Design review of a minibinder for ribosomal protein uS11c

The site on uS11c, a small ribosomal subunit protein from lamiids, poses a problem of mixed chemistry. Its strands expose hydrophobic side chains among polar ones, and arginines line the nearby loops. A binder has to cover the nonpolar surface without stranding polar groups away from water.

Target sequence: MAKAIPRTGSRRNVRIGSRKSARRIPKGVIHVQASFNNTIVTVTDVRGRVVSWASAGTSGFKGTRRGTPFAAQTAATNAIHTVVDQGMQRAEVMIKGPGLGRDAALRAIRRSGILLTFVRDVTPMPHNGCRPPKKRRV

Starting minibinder, 88 residues: SPYADRVKGRFFVELFTILAEAGSVAEAVRRMKRLLIEVRRKARRTRSREIAEFGDALEEMIRRTEEENLNMGEVLGLFGEIHKRFQQ

Modelled complex:
């Protein structure tokens, strides 16, 4: 096929040309974990099964560069590429963490053509959020 | 079952997080051993054969990593095999 598809009105036509399993995943959840030292992108289906994953490290970035916006963009693109090939059309995004790659990953996801039905920040609360709720710490 | 699928997905995300964040294979193994304890406890409490089988695979991954002195790339390879087995 040509590297550029003529835009002749077949926008809804989803093509599956992979040699992989014909498993179709039209809807899912994209998890972005953006720490200061890494960005991790994981895609699940609606049942919570992991269908794709990538990180700044698995995308070829090393050391401190793993925490950069560009590394986050690359990780998100790599994770999403697989699920776009599997026919994903809609996703919810769950974003966690304060890292610099947070917005870059989200922008890459938005550019992919997947309809983002909503975006939710699920970052744990800073105080006592990481501790068991056994006793008061005020 | 739908519940077991969600639980395995959570543990799978935690496992990948460990591998992506660890600064060494030794650190990854230590964190994977802690995760295994959580997986075993959850499998027992839910009486889920599916979660127990995931625990067995994680334990084998840890064993091979230590006994074969695997590097991080090889450990990621084992992760990919577990994913193929349990999340497709």
């Amino acid at each position: 096929m040509a590297k550029a598809i003529p835009r002749t009105g077949s926008r809804r036509n989803v093509r599956i040309g992979s040699r992989k399993s014909a498993r179709r995943i039209p809807k899912g959840v994209i998890h972005v974990q953006a720490s200061f030292n890494n960005t991790i992108v994981t895609v699940t289906d609606v049942r919570g099964r992991v269908v794709s994953w990538a990180s700044a490290g698995t995308s070829g970035f090393k050391g401190t560069r793993r925490g950069t916006p560009f590394a986050a963009q690359t990780a998100a693109t790599n994770a999403i590429h697989t699920v776009v090939d599997q026919g994903m059309q809609r996703a919810e995004v769950m974003i966690k963490g304060p890292g610099l790659g947070r917005d870059a990953a989200l922008r890459a996801i938005r550019r992919s053509g997947i309809l983002l039905t909503f975006v939710r920040d699920v970052t744990p609360m800073p105080h006592n959020g990481c501790r068991p709720p056994k006793k008061r710490r005020v | 079952s739908p519940y077991a699928d969600r639980v395995k997905g959570r543990f799978f995300v935690e496992l990948f997080t460990i591998l992506a964040e660890a600064g060494s294979v030794a650190e990854a193994v230590r964190r994977m051993k802690r995760l295994l304890i959580e997986v075993r406890r959850k499998a027992r409490r839910t009486r889920s054969r599916e979660i127990a089988e995931f625990g067995d695979a994680l334990e084998e991954m840890i064993r091979r990593t230590e006994e074969e002195n695997l590097n991080m790339g090889e450990v990621l390879g084992l992760f990919g095999e577990i994913h193929k087995r349990f999340q497709q």

All structures and binding outcomes here are computed predictions, with no affinity measurements behind them. Mutations are always in the binder, and each round modifies the best design so far and is compared with it.

Round 1. Gln87Phe is predicted to bind worse than the starting design. It replaces a polar amide near the end of helix 4 with an aromatic ring. Neither version can be placed reliably on the target, so no contact explains the result.

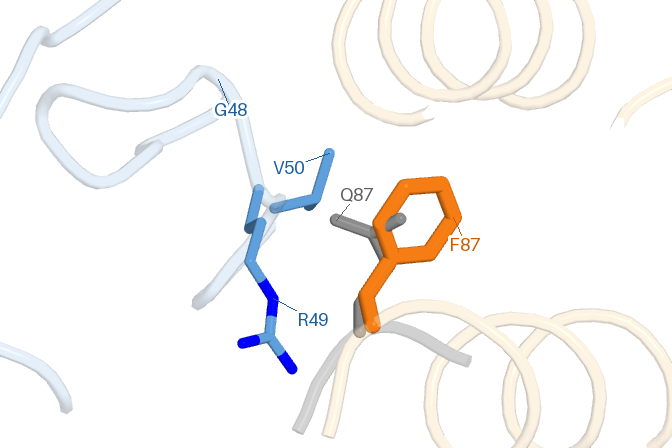
Gln87Phe, with the old side chain in gray, the new one in orange, and target Gly48, Arg49 and Val50 in blue. Each close-up shows one of several predicted models, with close polar atoms joined by dashes; the description keeps to bonds found in a majority of the models.

Round 2. For Phe79Met, the predicted effect is negative. A flexible thioether replaces a rigid ring in helix 4, keeping the position hydrophobic. The binding mode is uncertain before and after, and the starting design stays.

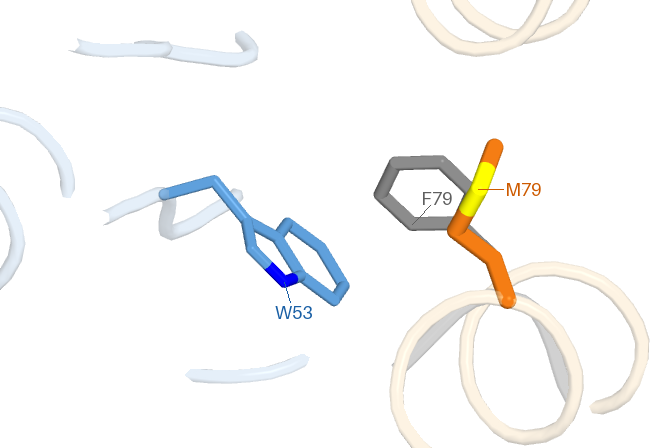
Phe79Met near target Trp53, with the old binder overlaid on the new pose.

Round 3. Arg6Asp + His83Val makes binding less likely, by the model. One mutation reverses a charge in helix 1, and the other removes a hydrogen-bonding ring from helix 4. There is still no dependable pose, and the loss cannot be assigned to either one.

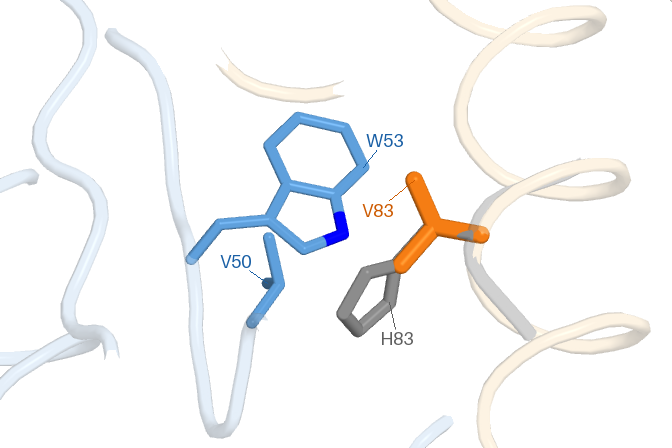
His83Val near target Val50 and Trp53, with the old binder overlaid on the new pose.

Round 4. With Leu76Glu + Phe79Met, both in helix 4, the modelled interface improves. The binder now settles into a defined position, where its Glu76 hydrogen-bonds to target Asn38 and Ser55 and its Met79 has no consistent partner. Since Phe79Met alone is unfavorable, the gain probably comes from the carboxylate, which accepts hydrogen bonds that leucine cannot. Both mutations are carried forward.

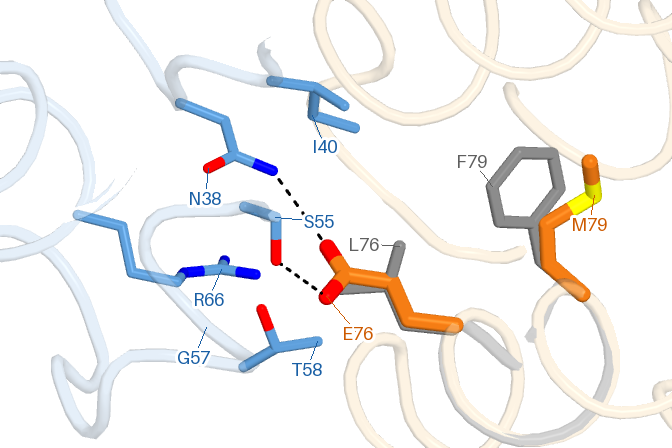
Leu76Glu + Phe79Met near target Asn38, Ser55 and Arg66, with the old binder overlaid on the new pose.

Round 5. Phe16Gln is predicted to destabilize the complex severely. In helix 1, Phe16 rests against target Ile40, Thr42 and Trp53, whereas the glutamine variant has no reliable placement. A likely reason is that an amide gives up water on this largely nonpolar patch and gets little in return.

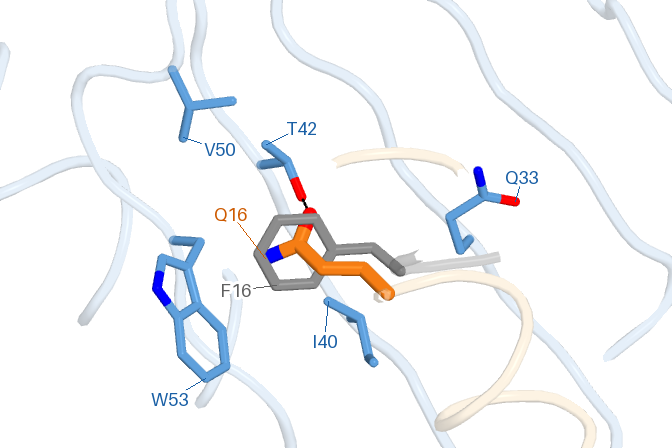
Phe16Gln with target Ile40, Thr42 and Trp53.

Round 6. Val13Leu + Glu76Gln is predicted to bind far worse. Beforehand, Val13 in helix 1 lies against target His31, and binder Glu76 hydrogen-bonds to target Asn38 and Ser55. Afterward the pose is uncertain. This pair alone cannot separate added bulk at one position from lost charge at the other.

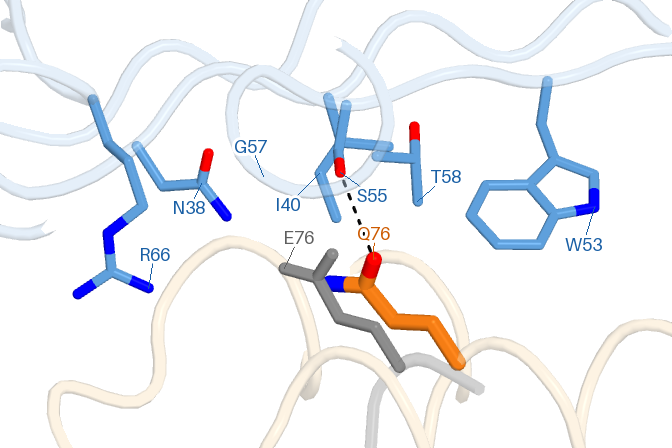
Glu76Gln with target Asn38, Ser55 and Arg66.

Round 7. Gln87Phe leaves predicted binding about the same on this background. Where the glutamine only grazes target Val51, the phenylalanine lies against target Arg49 and Val50 and makes a backbone hydrogen bond to that arginine. The added contacts bring no clear advantage, and the mutation is not kept.

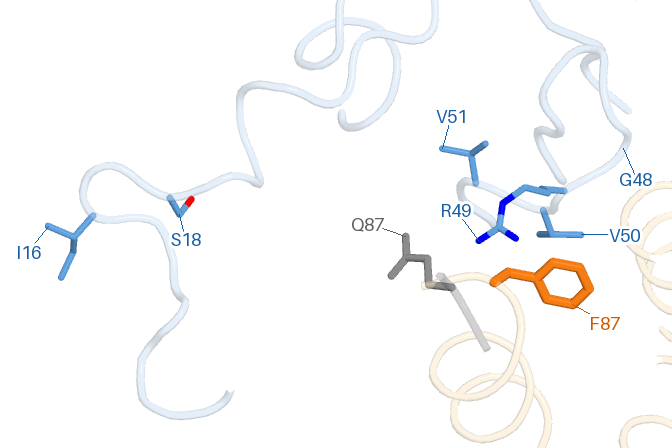
Gln87Phe with target Arg49, Val50 and Val51.

Round 8. The modelled interface deteriorates sharply with Ala20Glu. In helix 1, Ala20 fits against target Gln33 and Ile40 and forms a backbone hydrogen bond to target Ser35. The variant loses its defined pose, which suggests that so close an approach leaves no room for a long, charged side chain.

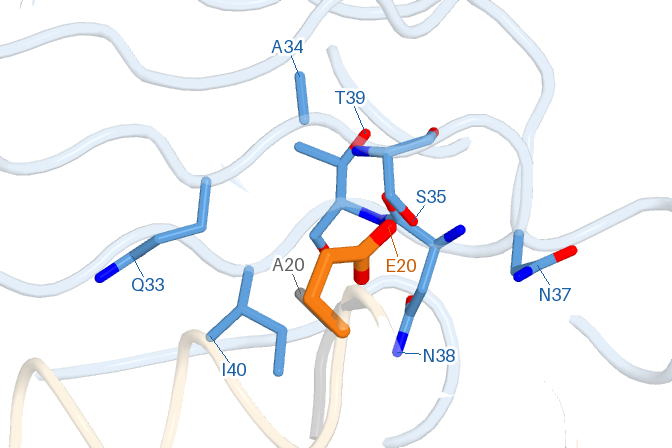
Ala20Glu near target Gln33, Ser35 and Ile40, with the variant overlaid on the earlier pose.

Round 9. Glu76Gln alone is far less likely to bind, by the model. The pose with hydrogen bonds to target Asn38 and Ser55 no longer holds reliably, so this mutation is enough to account for round 6. Glutamine has a similar size and can still hydrogen-bond. The inference is that the site favors a carboxylate, with its paired acceptor oxygens and a negative charge near target Arg66.

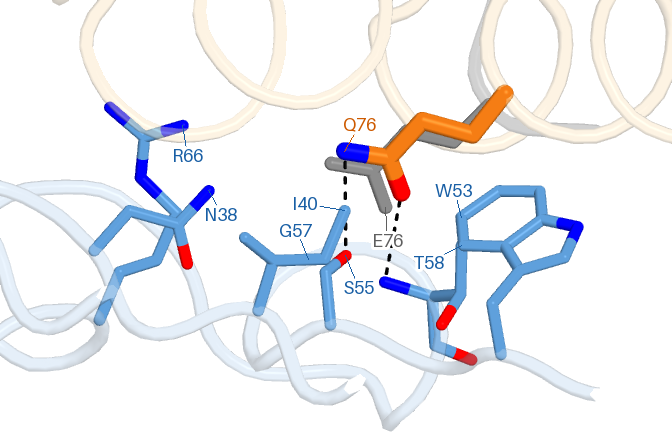
Glu76Gln among target Asn38, Trp53, Ser55 and Arg66.

Round 10. The predicted effect of Pro2Asp is neutral. Proline at the start of helix 1 hardly reaches target Arg47, while aspartate forms a salt bridge with it. Competition from water may leave this ion pair with little net value, and proline stays.

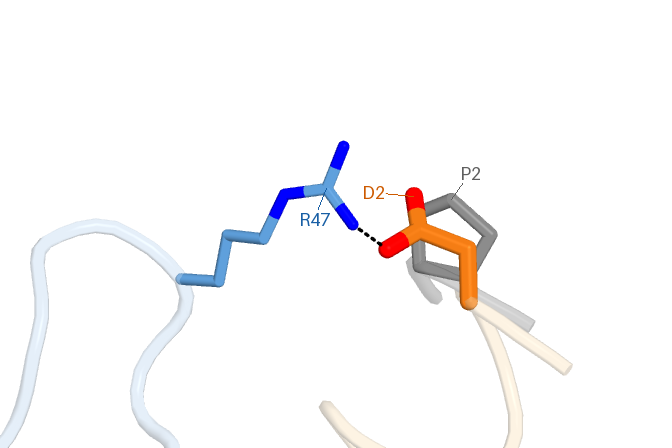
Pro2Asp beside target Arg47.

Round 11. Pro2Tyr is predicted to bind about as well as the best design so far. Tyrosine leans on target Arg47, replacing the glancing contact of proline. Since neither a ring nor an opposite charge helps, this position appears to contribute little.

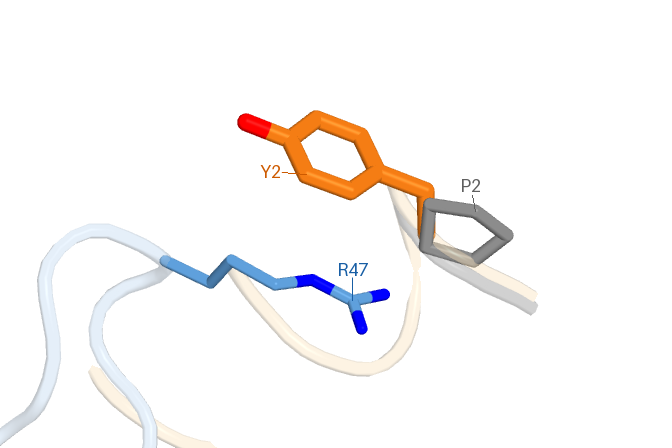
Pro2Tyr beside target Arg47, with the old binder overlaid on the new pose.

Round 12. With Gly23Glu, the modelled interface is essentially unchanged. This binder loop position only brushes target Asn37, whether it holds glycine or glutamate. The new carboxylate gains no real partner and is not carried forward.

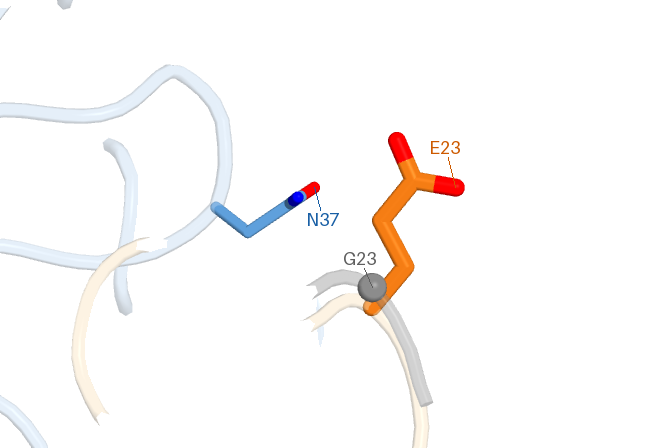
Gly23Glu beside target Asn37.

Round 13. Phe16Ala is predicted to stabilize the complex greatly, and it is kept. The ring's packing against target Ile40, Thr42 and Trp53 gives way to faint contact with target Gln33, Ile40 and Thr42. Meanwhile, binder Phe12 gains packing against target Thr42 and Trp53, and binder Arg6 against target Arg47. Removing bulk plausibly lets helix 1 seat better, with a neighboring ring covering the patch. Glutamine, longer and polar, apparently cannot offer the same relief.

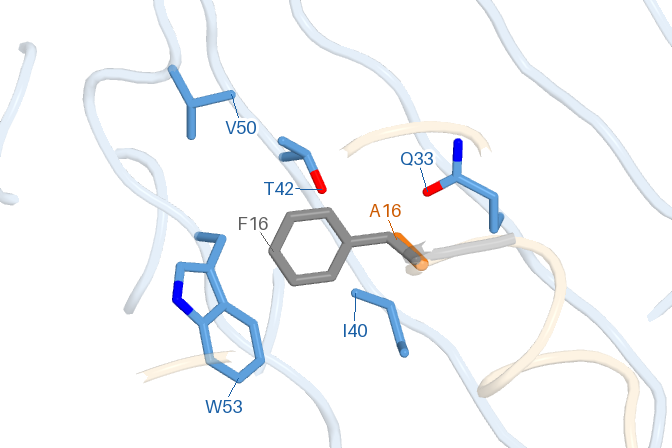
Phe16Ala with target Gln33, Ile40, Thr42 and Trp53.

Round 14. Gln87Phe is now predicted to bind better, and it joins the best design so far. A marginal contact with target Val51 becomes packing against target Arg49 and Val50, although binder Glu76 loses a salt bridge to target Arg66. A ring suits both valine and the aliphatic stretch of arginine. Given rounds 1 and 7, its benefit seems to depend on how the rest of the binder sits.

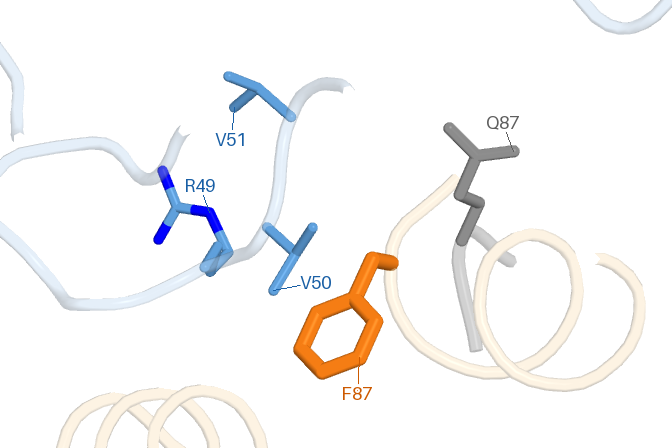
Gln87Phe beside target Arg49, Val50 and Val51.

Round 15. Val13Ile + Thr46Asp has no clear predicted effect. Isoleucine keeps valine's contact with target His31 and also reaches target Thr42, while binder Phe87 gains a backbone hydrogen bond to target Arg49. Position 46, in binder helix 2, has no lasting contact with the target in either form. Neither mutation is kept.

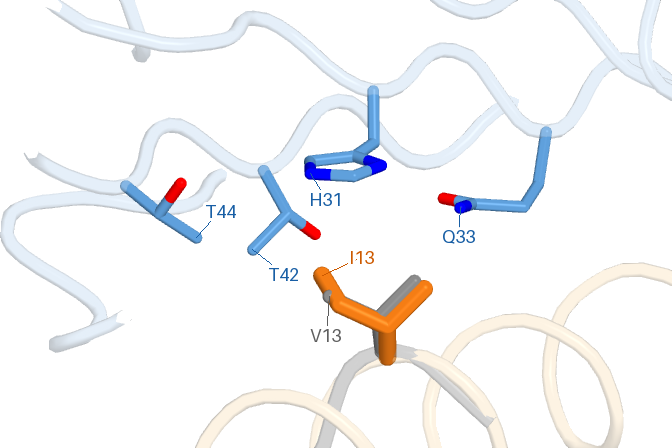
Val13Ile with target His31, Gln33, Thr42 and Thr44.

Round 16. For Glu76Ala, the predicted effect is strongly negative. Alanine cannot make the hydrogen bonds to target Asn38 and Ser55, and it only skims target Trp53. Binder Arg6 also loses its hydrogen bond to the backbone of target Val46. With leucine and glutamine faring poorly too, the carboxylate looks like an anchor for the whole pose.

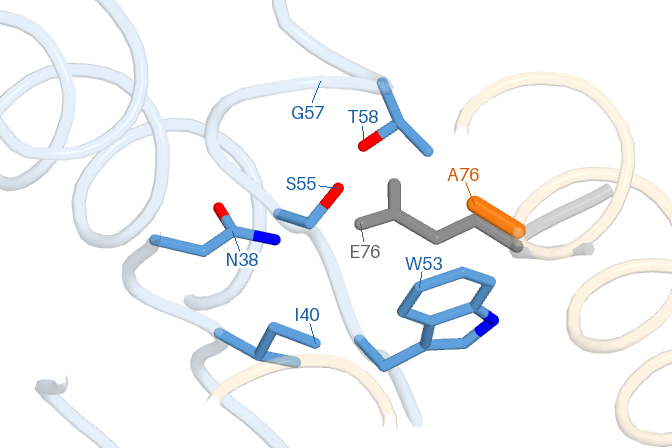
Glu76Ala with target Asn38, Trp53 and Ser55.

Round 17. His83Met is predicted to destabilize the complex. In helix 4, histidine sits against target Val50 and Trp53 and hydrogen-bonds to that valine's backbone. Methionine keeps the packing and extends it to target Val51, but the hydrogen bond goes, as does the one from binder Arg6 to target Val46. Extra nonpolar contact seems a poor trade for these directional bonds.

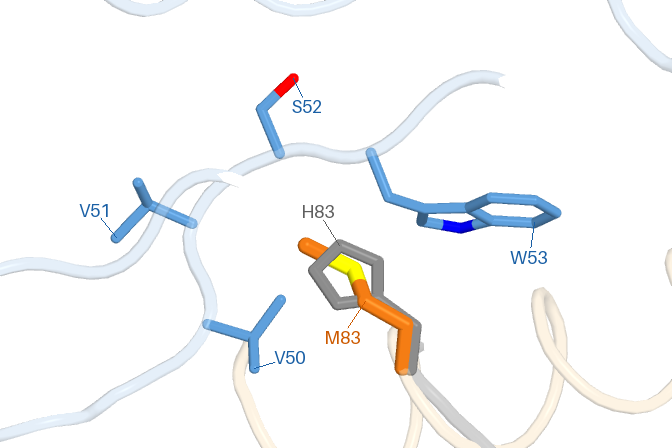
His83Met with target Val50, Val51 and Trp53.

Round 18. The modelled interface deteriorates greatly with Met79Gln. In the best design so far, Met79 lies against target Trp53. Glutamine does too, but binder Arg6 loses its hydrogen bond to the backbone of target Val46. The local contacts do not explain so large a loss, though a polar amide may suit the indole surface less well than a thioether.

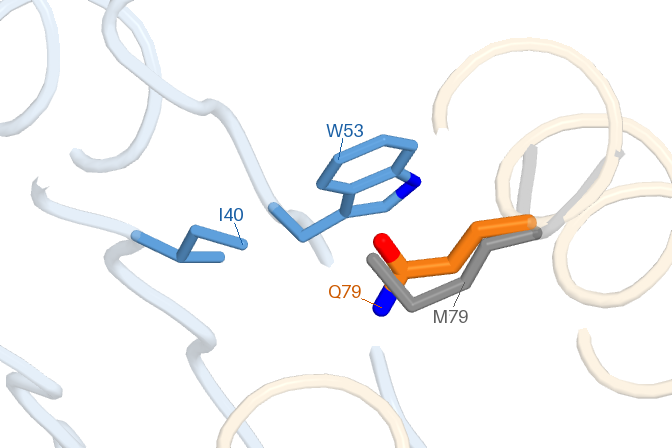
Met79Gln with target Ile40 and Trp53.

Round 19. Gly73Asp is neither more nor less likely to bind, by the model. Glycine in helix 4 has no persistent partner, whereas aspartate forms salt bridges with target Lys62 and Arg66. The cost of drawing these charges out of water may cancel their attraction, and glycine stays.

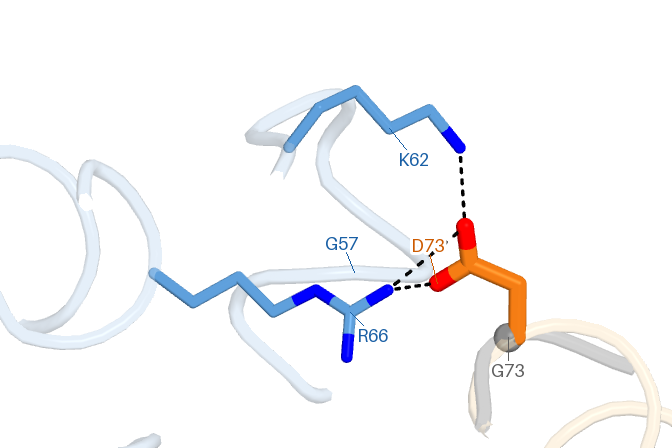
Gly73Asp with target Gly57, Lys62 and Arg66.

The best design overall comes from round 14. It carries Phe16Ala + Leu76Glu + Phe79Met + Gln87Phe, has a confidently modelled interface, and is predicted to bind far better than the start.

Final sequence: SPYADRVKGRFFVELATILAEAGSVAEAVRRMKRLLIEVRRKARRTRSREIAEFGDALEEMIRRTEEENLNMGEVEGLMGEIHKRFFQ

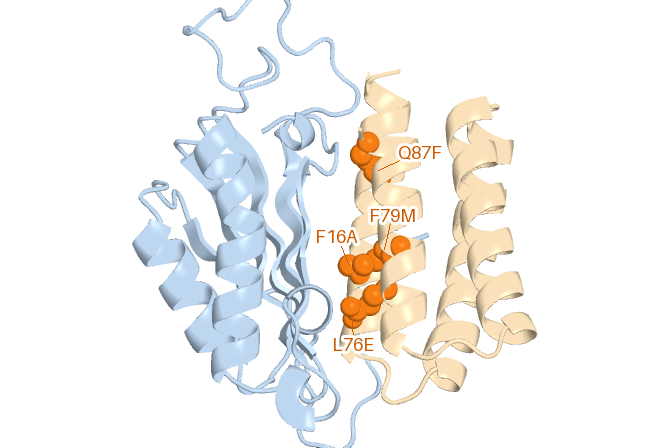
The whole final complex, with the target in pale blue, the binder in pale orange, and side chains that differ from the start as orange spheres.

The predictions favor a binder that covers the target's strands with helices 1 and 4 and fixes that packing with well-placed hydrogen bonds. On helix 4, this means glutamate at 76 for target Asn38 and Ser55, nonpolar methionine at 79 for target Trp53, and histidine at 83 for the backbone of target Val50. Once the binder is well seated, phenylalanine at 87 adds useful packing against target Arg49 and Val50.

On helix 1, the models favor small alanines at 16 and 20, with Phe12 covering target Thr42, Val50 and Trp53, and valine or isoleucine at 13 against target His31. Around this core, binder Arg6 meets target Val46 and Arg47, while binder Asp5 and Glu21 pair with target Arg49 and Lys96, respectively, though none of these outer residues is tested alone.

The predictions argue against losing the carboxylate at binder position 76 or the hydrogen bond at 83, putting large or polar side chains at 16 or 20, and placing an amide at 79. New salt bridges from positions 2 and 73 are tolerated but bring no predicted gain.